Side-chain changes in a minibinder designed against a Larkinella response regulator

The target is a response regulator from Larkinella, possibly a single domain of it: MSLVKSKTNTNRLRNARILIVEDNSDHLVLITKAIQQSFTGVESVMVTDEHAAINYLRECVQTGVRLPQLILLDLYLPERQNGWNLLKMIKSHTPEISQIPVVIFSNSDHHEDITESYDLGVTSYVVKPINYDEWVDYFQTLKDYWWETVSLPDSRSTY

The starting design is an 85-residue minibinder: SPPGFGNYPPGSPEERSLMRSLFIQVMLAHRLAKRPLSEEELMERALEIFDEVVEYHPKLSPEEIERLKREFERGARELIRRLLQ

Structure prediction before any mutation:
């Protein structure tokens, strides 16, 4: 697998949008703060349930507003069936929505939760760290991976 | 059709998603290291990460795991060299 270097990461970061789906208001504050500390200029859109999330995504498509480049999803919204419903709705949707990377960011370290999430096609499953500094480190890593100059092996469309 | 996501063909969106997850975790391991790690030390950690993640993918066949590990090892070494520059 070859690495491909991106020339435009800083400009993409300035216009980046992340959809955050989290029903815990304290965790929404922490996530937002950590994202702001990691990369300024990223727009965070916050919703608290699966219906608001899917309606937001559909509205983006319907009105021509750009879609988020990443969905950060707590599996328990407040129950895991709510998170499963959203994930299934995203991944079964049209390509412009279903191809958005989904990262689970959840307190659950239950093996079944992690396994089922990957089976449904999430990009990554992250158990929420105890320390806030680790949240910042994680979001800095996401910035470095998706929006910065460190080129990673990416998927080229090959026949 | 609703997904059965246990199949990771070469070049597929599923393979790309898995590789991205693995590379993010290698980058995080590098960031959290308490001391500078050598290329080989970070590569050893990367392979541990691969084994941990694969345990959450019970639908992968042994043949798929072997192929994915070879592909991951190659990409991870390139990533690690860039991280250590």
């Amino acid at each position: 697998m070859s690495l491909v270097k991106s020339k435009t990461n800083t400009n993409r970061l300035r216009n980046a949008r992340i959809l955050i789906v989290e029903d815990n208001s304290d965790h929404l504050v922490l996530i937002t703060k950590a994202i702001q500390q990691s990369f300024t200029g990223v727009e965070s859109v916050m919703v608290t349930d699966e219906h608001a999330a899917i309606n937001y995504l559909r509205e983006c498509v319907q009105t021509g507003v750009r879609l988020p480049q990443l969905i950060l999803l707590d599996l328990y919204l407040p129950e895991r069936q709510n998170g499963w419903n959203l994930l299934k709705m995203i991944k079964s949707h049209t390509p412009e929505i279903s191809q958005i990377p989904v990262v689970i960011f959840s307190n659950s370290d239950h093996h079944e939760d992690i396994t089922e999430s990957y089976d449904l096609g999430v990009t990554s499953y992250v158990v929420k760290p105890i320390n806030y500094d680790e949240w910042v480190d994680y979001f800095q890593t996401l910035k470095d991976y998706w929006w910065e100059t460190v080129s990673l092996p990416d998927s080229r469309s090959t026949y | 059709s609703p997904p059965g996501f246990g199949n990771y063909p070469p070049g597929s969106p599923e393979e790309r998603s898995l590789m991205r997850s693995l590379f993010i975790q290698v980058m995080l391991a590098h960031r959290l290291a308490k001391r500078p790690l050598s290329e080989e030390e970070l590569m050893e950690r990367a392979l541990e990460i691969f084994d941990e993640v694969v345990e959450y993918h019970p639908k992968l066949s042994p043949e798929e795991i072997e192929r994915l590990k070879r592909e991951f090892e190659r990409g991870a070494r390139e990533l690690i060299r860039r991280l250590l520059q």

Every structure and binding outcome described here is a computed prediction, and none has been measured.

The first variant changes I to R at position 24, in helix 1 of the binder, and is predicted to be strongly deleterious. I24 rests against the target's L142, Y145 and W146, whereas the arginine variant cannot be placed reliably on the target. A likely reason is the cost of burying a charge among nonpolar side chains. The starting design remains the current lead.

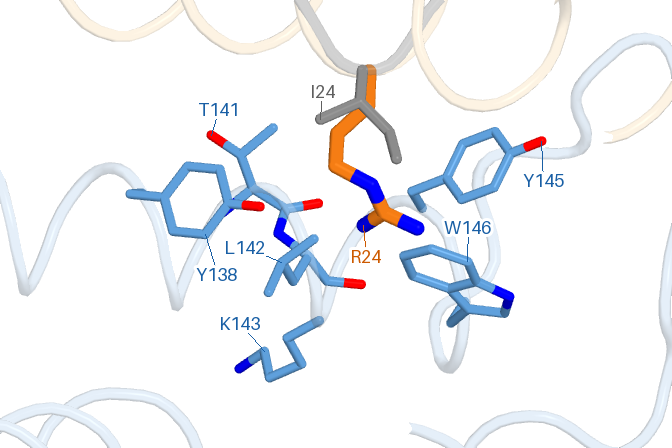
I to R at position 24, overlaid on the earlier pose, with the old side chain in gray, the new one in orange and target residues, including L142, Y145 and W146, in blue. Here and below, any dashes link polar atoms that lie close in one sampled model; a bond that most other predictions lack is treated as absent in the text.

Changing R to F at position 31 in helix 1, together with E to K at position 71 in helix 3, is predicted to be highly deleterious. R31 lies against the target's D137 and Q140, hydrogen-bonds to T141 and forms a salt bridge with D144. Binder residue E71 has no lasting contact. No dependable complex emerges, plausibly because phenylalanine cannot supply the arginine's polar interactions, although the two changes are not separated.

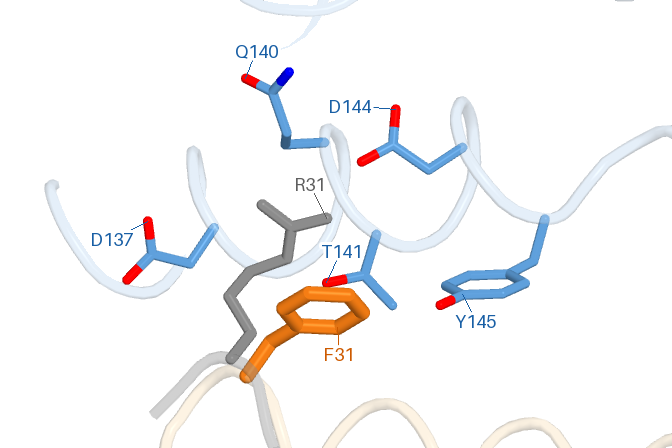
R to F at position 31, with target residues D137, Q140, T141 and D144.

A change from L to Q at position 32, in helix 1, is predicted to be beneficial. Both side chains touch the target's D137, and elsewhere the binder's R82 gains contact with target S151. An amide may suit an acidic neighbor better than a hydrocarbon does, though the local contacts show no clear cause. This variant becomes the current lead.

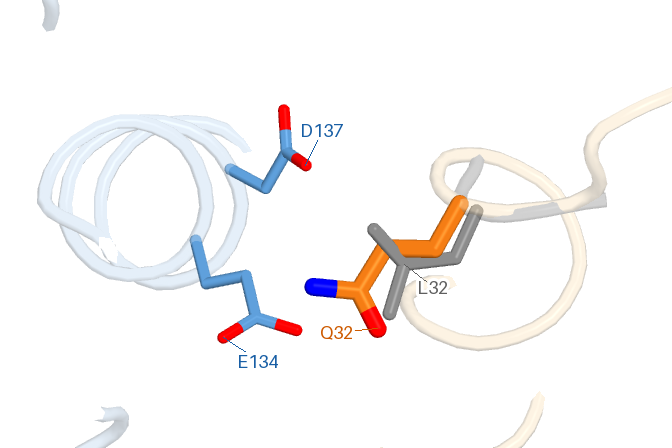
L to Q at position 32, beside target residues E134 and D137.

The next variant combines L to Y at position 28 in helix 1 with K to T at loop position 59, and its predicted effect is neutral. Tyrosine keeps the leucine's contacts with target D137 and Y138 and adds T141, while threonine gives up the salt bridge to target D119. Elsewhere in the binder, R20 reaches target W146, but S17, M19 and Q32 lose contacts. Gains and losses may cancel, and neither change is kept.

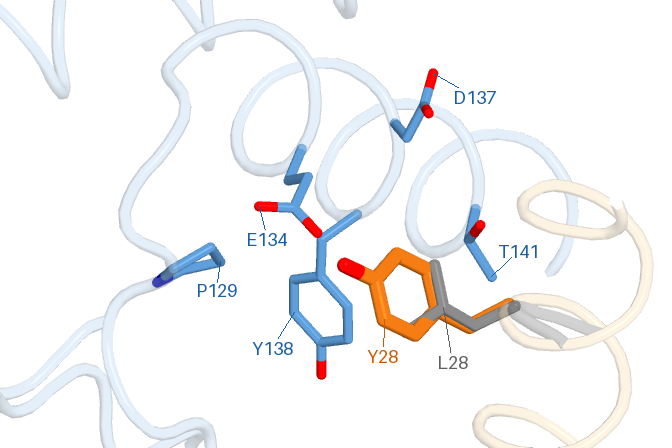
L to Y at position 28, with target residues D137, Y138 and T141.

On its own, K to Y at position 59 is predicted to be deleterious. The salt bridge with the target's D119 disappears, and tyrosine finds no stable partner. The charge pair therefore seems useful. Its loss in the preceding variant may have been offset by the change at position 28, or threonine may simply suit this loop better than tyrosine. The current lead keeps K59.

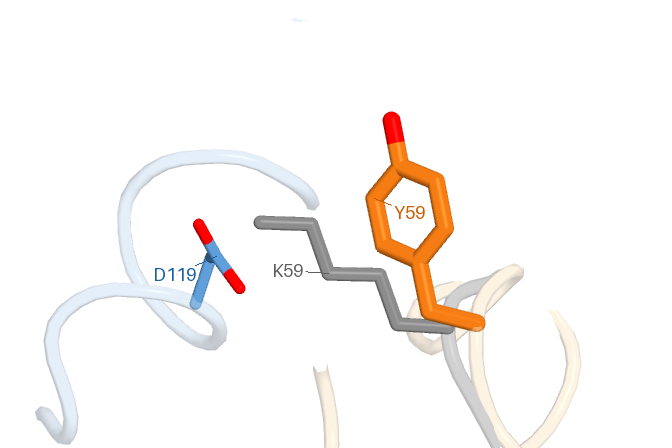
K to Y at position 59, near target residue D119.

For Y to V at position 56 in helix 2, paired with L to Y at position 79 in helix 3, the prediction is strongly deleterious. In the current lead, Y56 lies across the target's H111, I114 and Y118, and L79 touches target P153. The variant has no trustworthy binding geometry. Valine is probably too small to cover the same patch, but the added bulk at position 79 could also contribute.

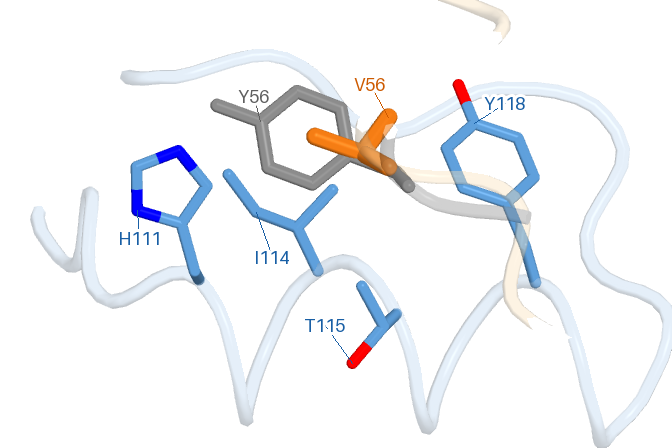
Y to V at position 56, with target residues H111, I114 and Y118.

Together, S to Y at position 17 in helix 1 and E to I at position 55 in helix 2 are predicted to be deleterious. The serine's hydrogen bond to the backbone of target V122 gives way to tyrosine packing against G121, and the binder's R82 loses target S151. Binder position 55 only grazes target H111 with either residue. The lost interactions may explain the result, but neither change is tested alone.

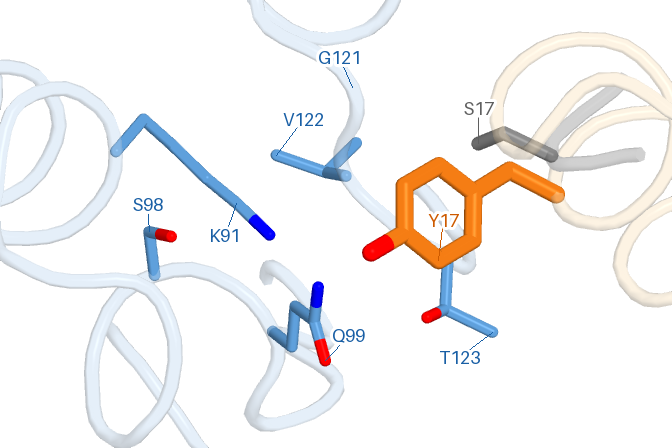
S to Y at position 17, with target residues G121, V122 and T123.

A variant with N to Q at loop position 7 and Q to R at position 25 in helix 1 is predicted to be beneficial. N7 has no persistent contact, whereas Q7 hydrogen-bonds to the backbone of target Y118. Q25 only brushes Y118, whereas R25 hydrogen-bonds to the target's Y118, S124 and Y125 backbone. The binder shifts: its S21 and F23 gain packing against target T123 and Y145, respectively, while its S17, M19 and S21 give up interactions with target V122, Y159 and Y118. The longer side chains appear to reach polar groups that the shorter ones miss. Their separate contributions are unknown, and both pass into the current lead.

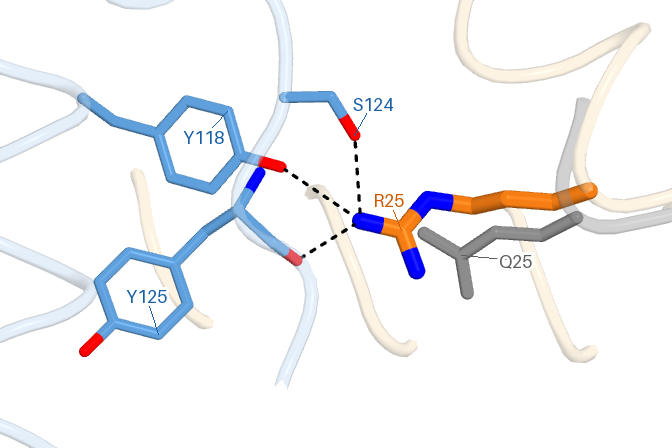
Q to R at position 25, with target residues Y118, S124 and Y125.

Two changes in helix 1, R to Q at position 20 and R to Y at position 31, are predicted to be severely deleterious. They remove the arginine resting on target Y145 and the one bonded to target T141 and D144, and no credible complex results. Tyrosine can form hydrogen bonds but has no positive charge, so the missing salt bridge is a reasonable suspect, with position 20 possibly adding to the loss.

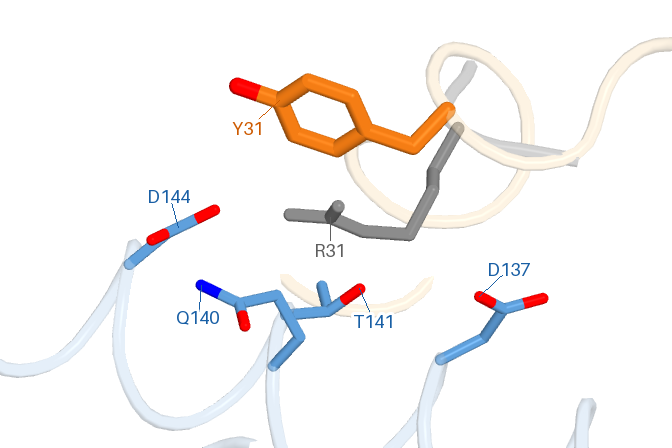
R to Y at position 31, overlaid on the earlier pose, with target residues D137, Q140, T141 and D144.

Changing M to R at position 27, in helix 1, has a deleterious predicted effect. Methionine sits against the target's D144 and Y145. Arginine touches T141 and Y145 and forms a salt bridge with E148, yet the design fares worse. An exposed charge pair often yields little once the cost of shedding water is paid, and methionine's nonpolar packing may be worth more here.

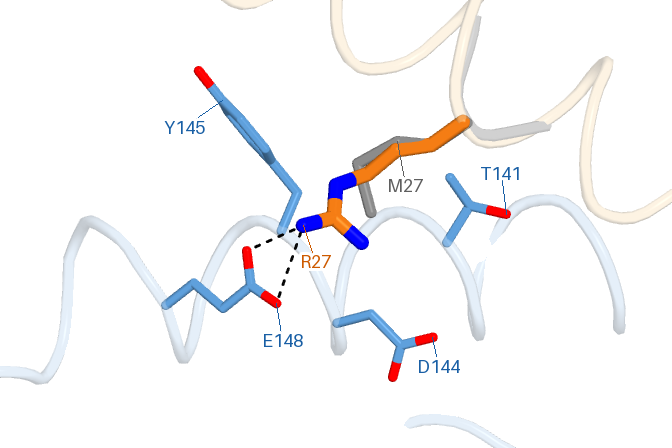
M to R at position 27, with target residues T141, D144, Y145 and E148.

The combination of S to L at position 17 and Q to K at position 32, both in helix 1, is predicted to be neutral. Leucine trades the serine's marginal contact with target T123 for packing against P101. Lysine trades the glutamine's hydrogen bond and packing with target D137 for a salt bridge and packing with E134. These may be exchanges of similar value, and the current lead is unchanged.

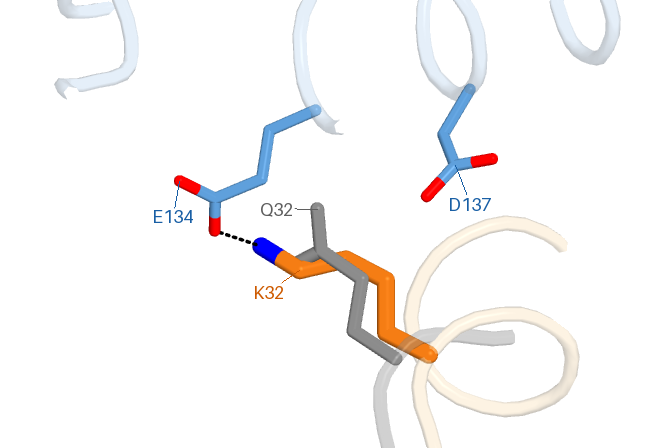
Q to K at position 32, with target residues E134 and D137.

When F to L at position 23 accompanies I to V at position 24, the result is predicted to be strongly deleterious. Both original helix 1 residues press against the target's Y145, and with the smaller pair the binder's placement becomes uncertain. Since the replacements are still nonpolar, size and shape seem to matter at one or both positions.

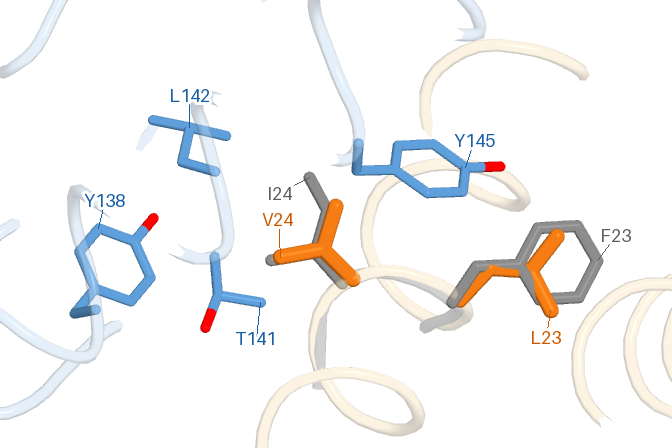
F to L at position 23 and I to V at position 24, with target residues Y138, T141, L142 and Y145.

Another helix 1 variant carries R to I at position 20 and R to Q at position 31, and is predicted to be highly deleterious. The original arginines engage target Y145 and the surface from D137 to D144, respectively, and without them no reliable arrangement is found. Glutamine is polar but shorter and uncharged, which again suggests a need for the reach and charge of R31. An effect of the isoleucine cannot be excluded.

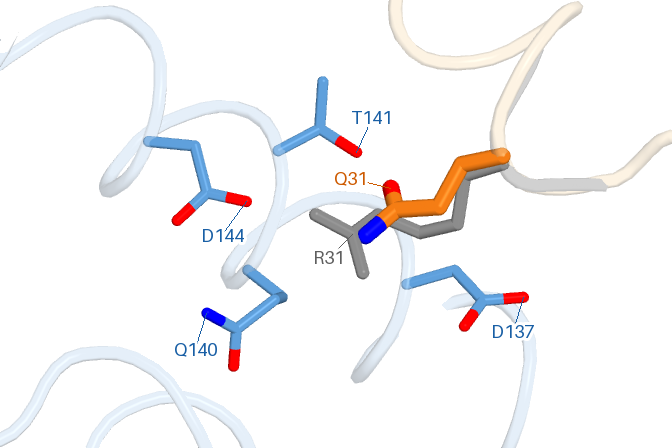
R to Q at position 31, overlaid on the earlier pose, with target residues D137, Q140, T141 and D144.

H to F at loop position 57 is predicted to be deleterious. Either ring contacts the target's Y118, but the binder moves. Its Q7 and R25 lose hydrogen bonds to the target's Y118 backbone and S124, respectively, and its S21 loses packing against target T123. New contacts from binder S17 to the target backbone at G121 and V122, and from binder M19 to target Y159, apparently do not compensate.

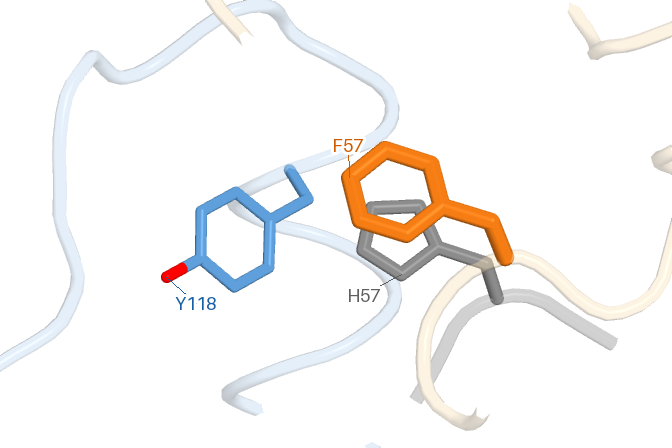
H to F at position 57, beside target residue Y118.

With R to K at position 20, in helix 1, the prediction is neutral. Lysine lies against the target's Y145 as arginine does, suggesting that either long, positively charged side chain can serve. The current lead retains R20.

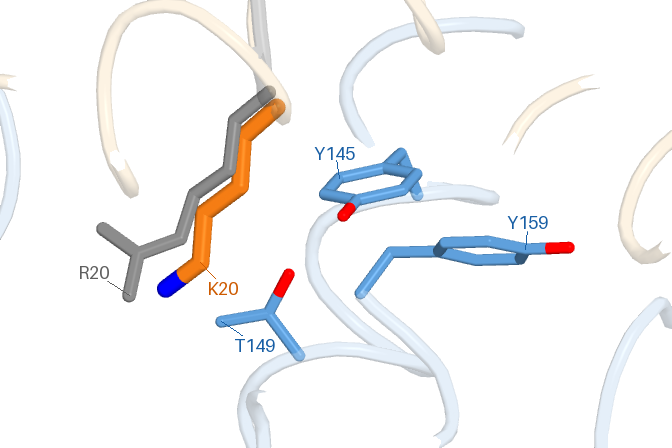
R to K at position 20, with target residues Y145, T149 and Y159.

The best design overall carries N to Q at position 7, Q to R at position 25 and L to Q at position 32. It is predicted to be far better than the starting design, and its interface is modelled with confidence.

Its sequence is: SPPGFGQYPPGSPEERSLMRSLFIRVMLAHRQAKRPLSEEELMERALEIFDEVVEYHPKLSPEEIERLKREFERGARELIRRLLQ

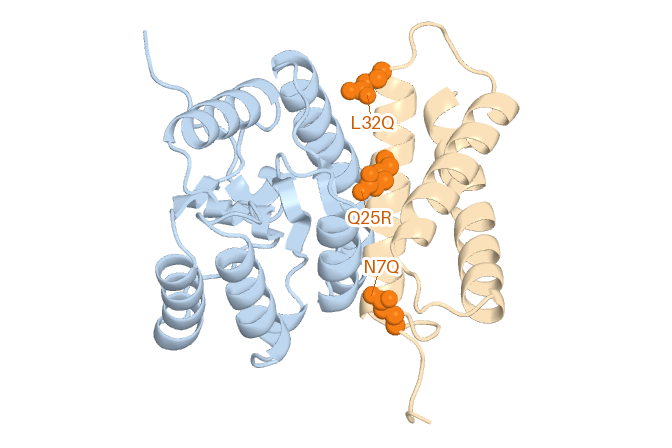
The whole final complex, with the target in pale blue, the binder in pale orange and the side chains that differ from the start as orange spheres.

The predictions favor a binder whose helix 1 lays nonpolar side chains along the target helix that runs through D137 and Y145. Binder residues F23, I24 and M27 gather around target Y145, joined by arginine or lysine at position 20, while binder L28 covers target D137, Y138 and T141. Arginine is favored at position 31, where it bonds to target T141 and D144. Every variant lacking it fares much worse, although each also carries a second change. Position 32 faces acidic target residues and appears to suit a polar side chain such as glutamine, or perhaps lysine.

Around target Y118, the predictions favor the long hydrogen-bonding pair Q7 and R25, with the binder's S21 bonded to the target backbone at T123. The binder's Y56 and H57 supply rings against Y118, its P58 rests on target T115, and its K59 pairs with target D119. The predictions argue against arginine at position 24 or 27, shrinking positions 23 and 24 together, phenylalanine at 57 and tyrosine at 59. Valine at 56 and tyrosine at 17 are also suspect, though only on the evidence of paired changes.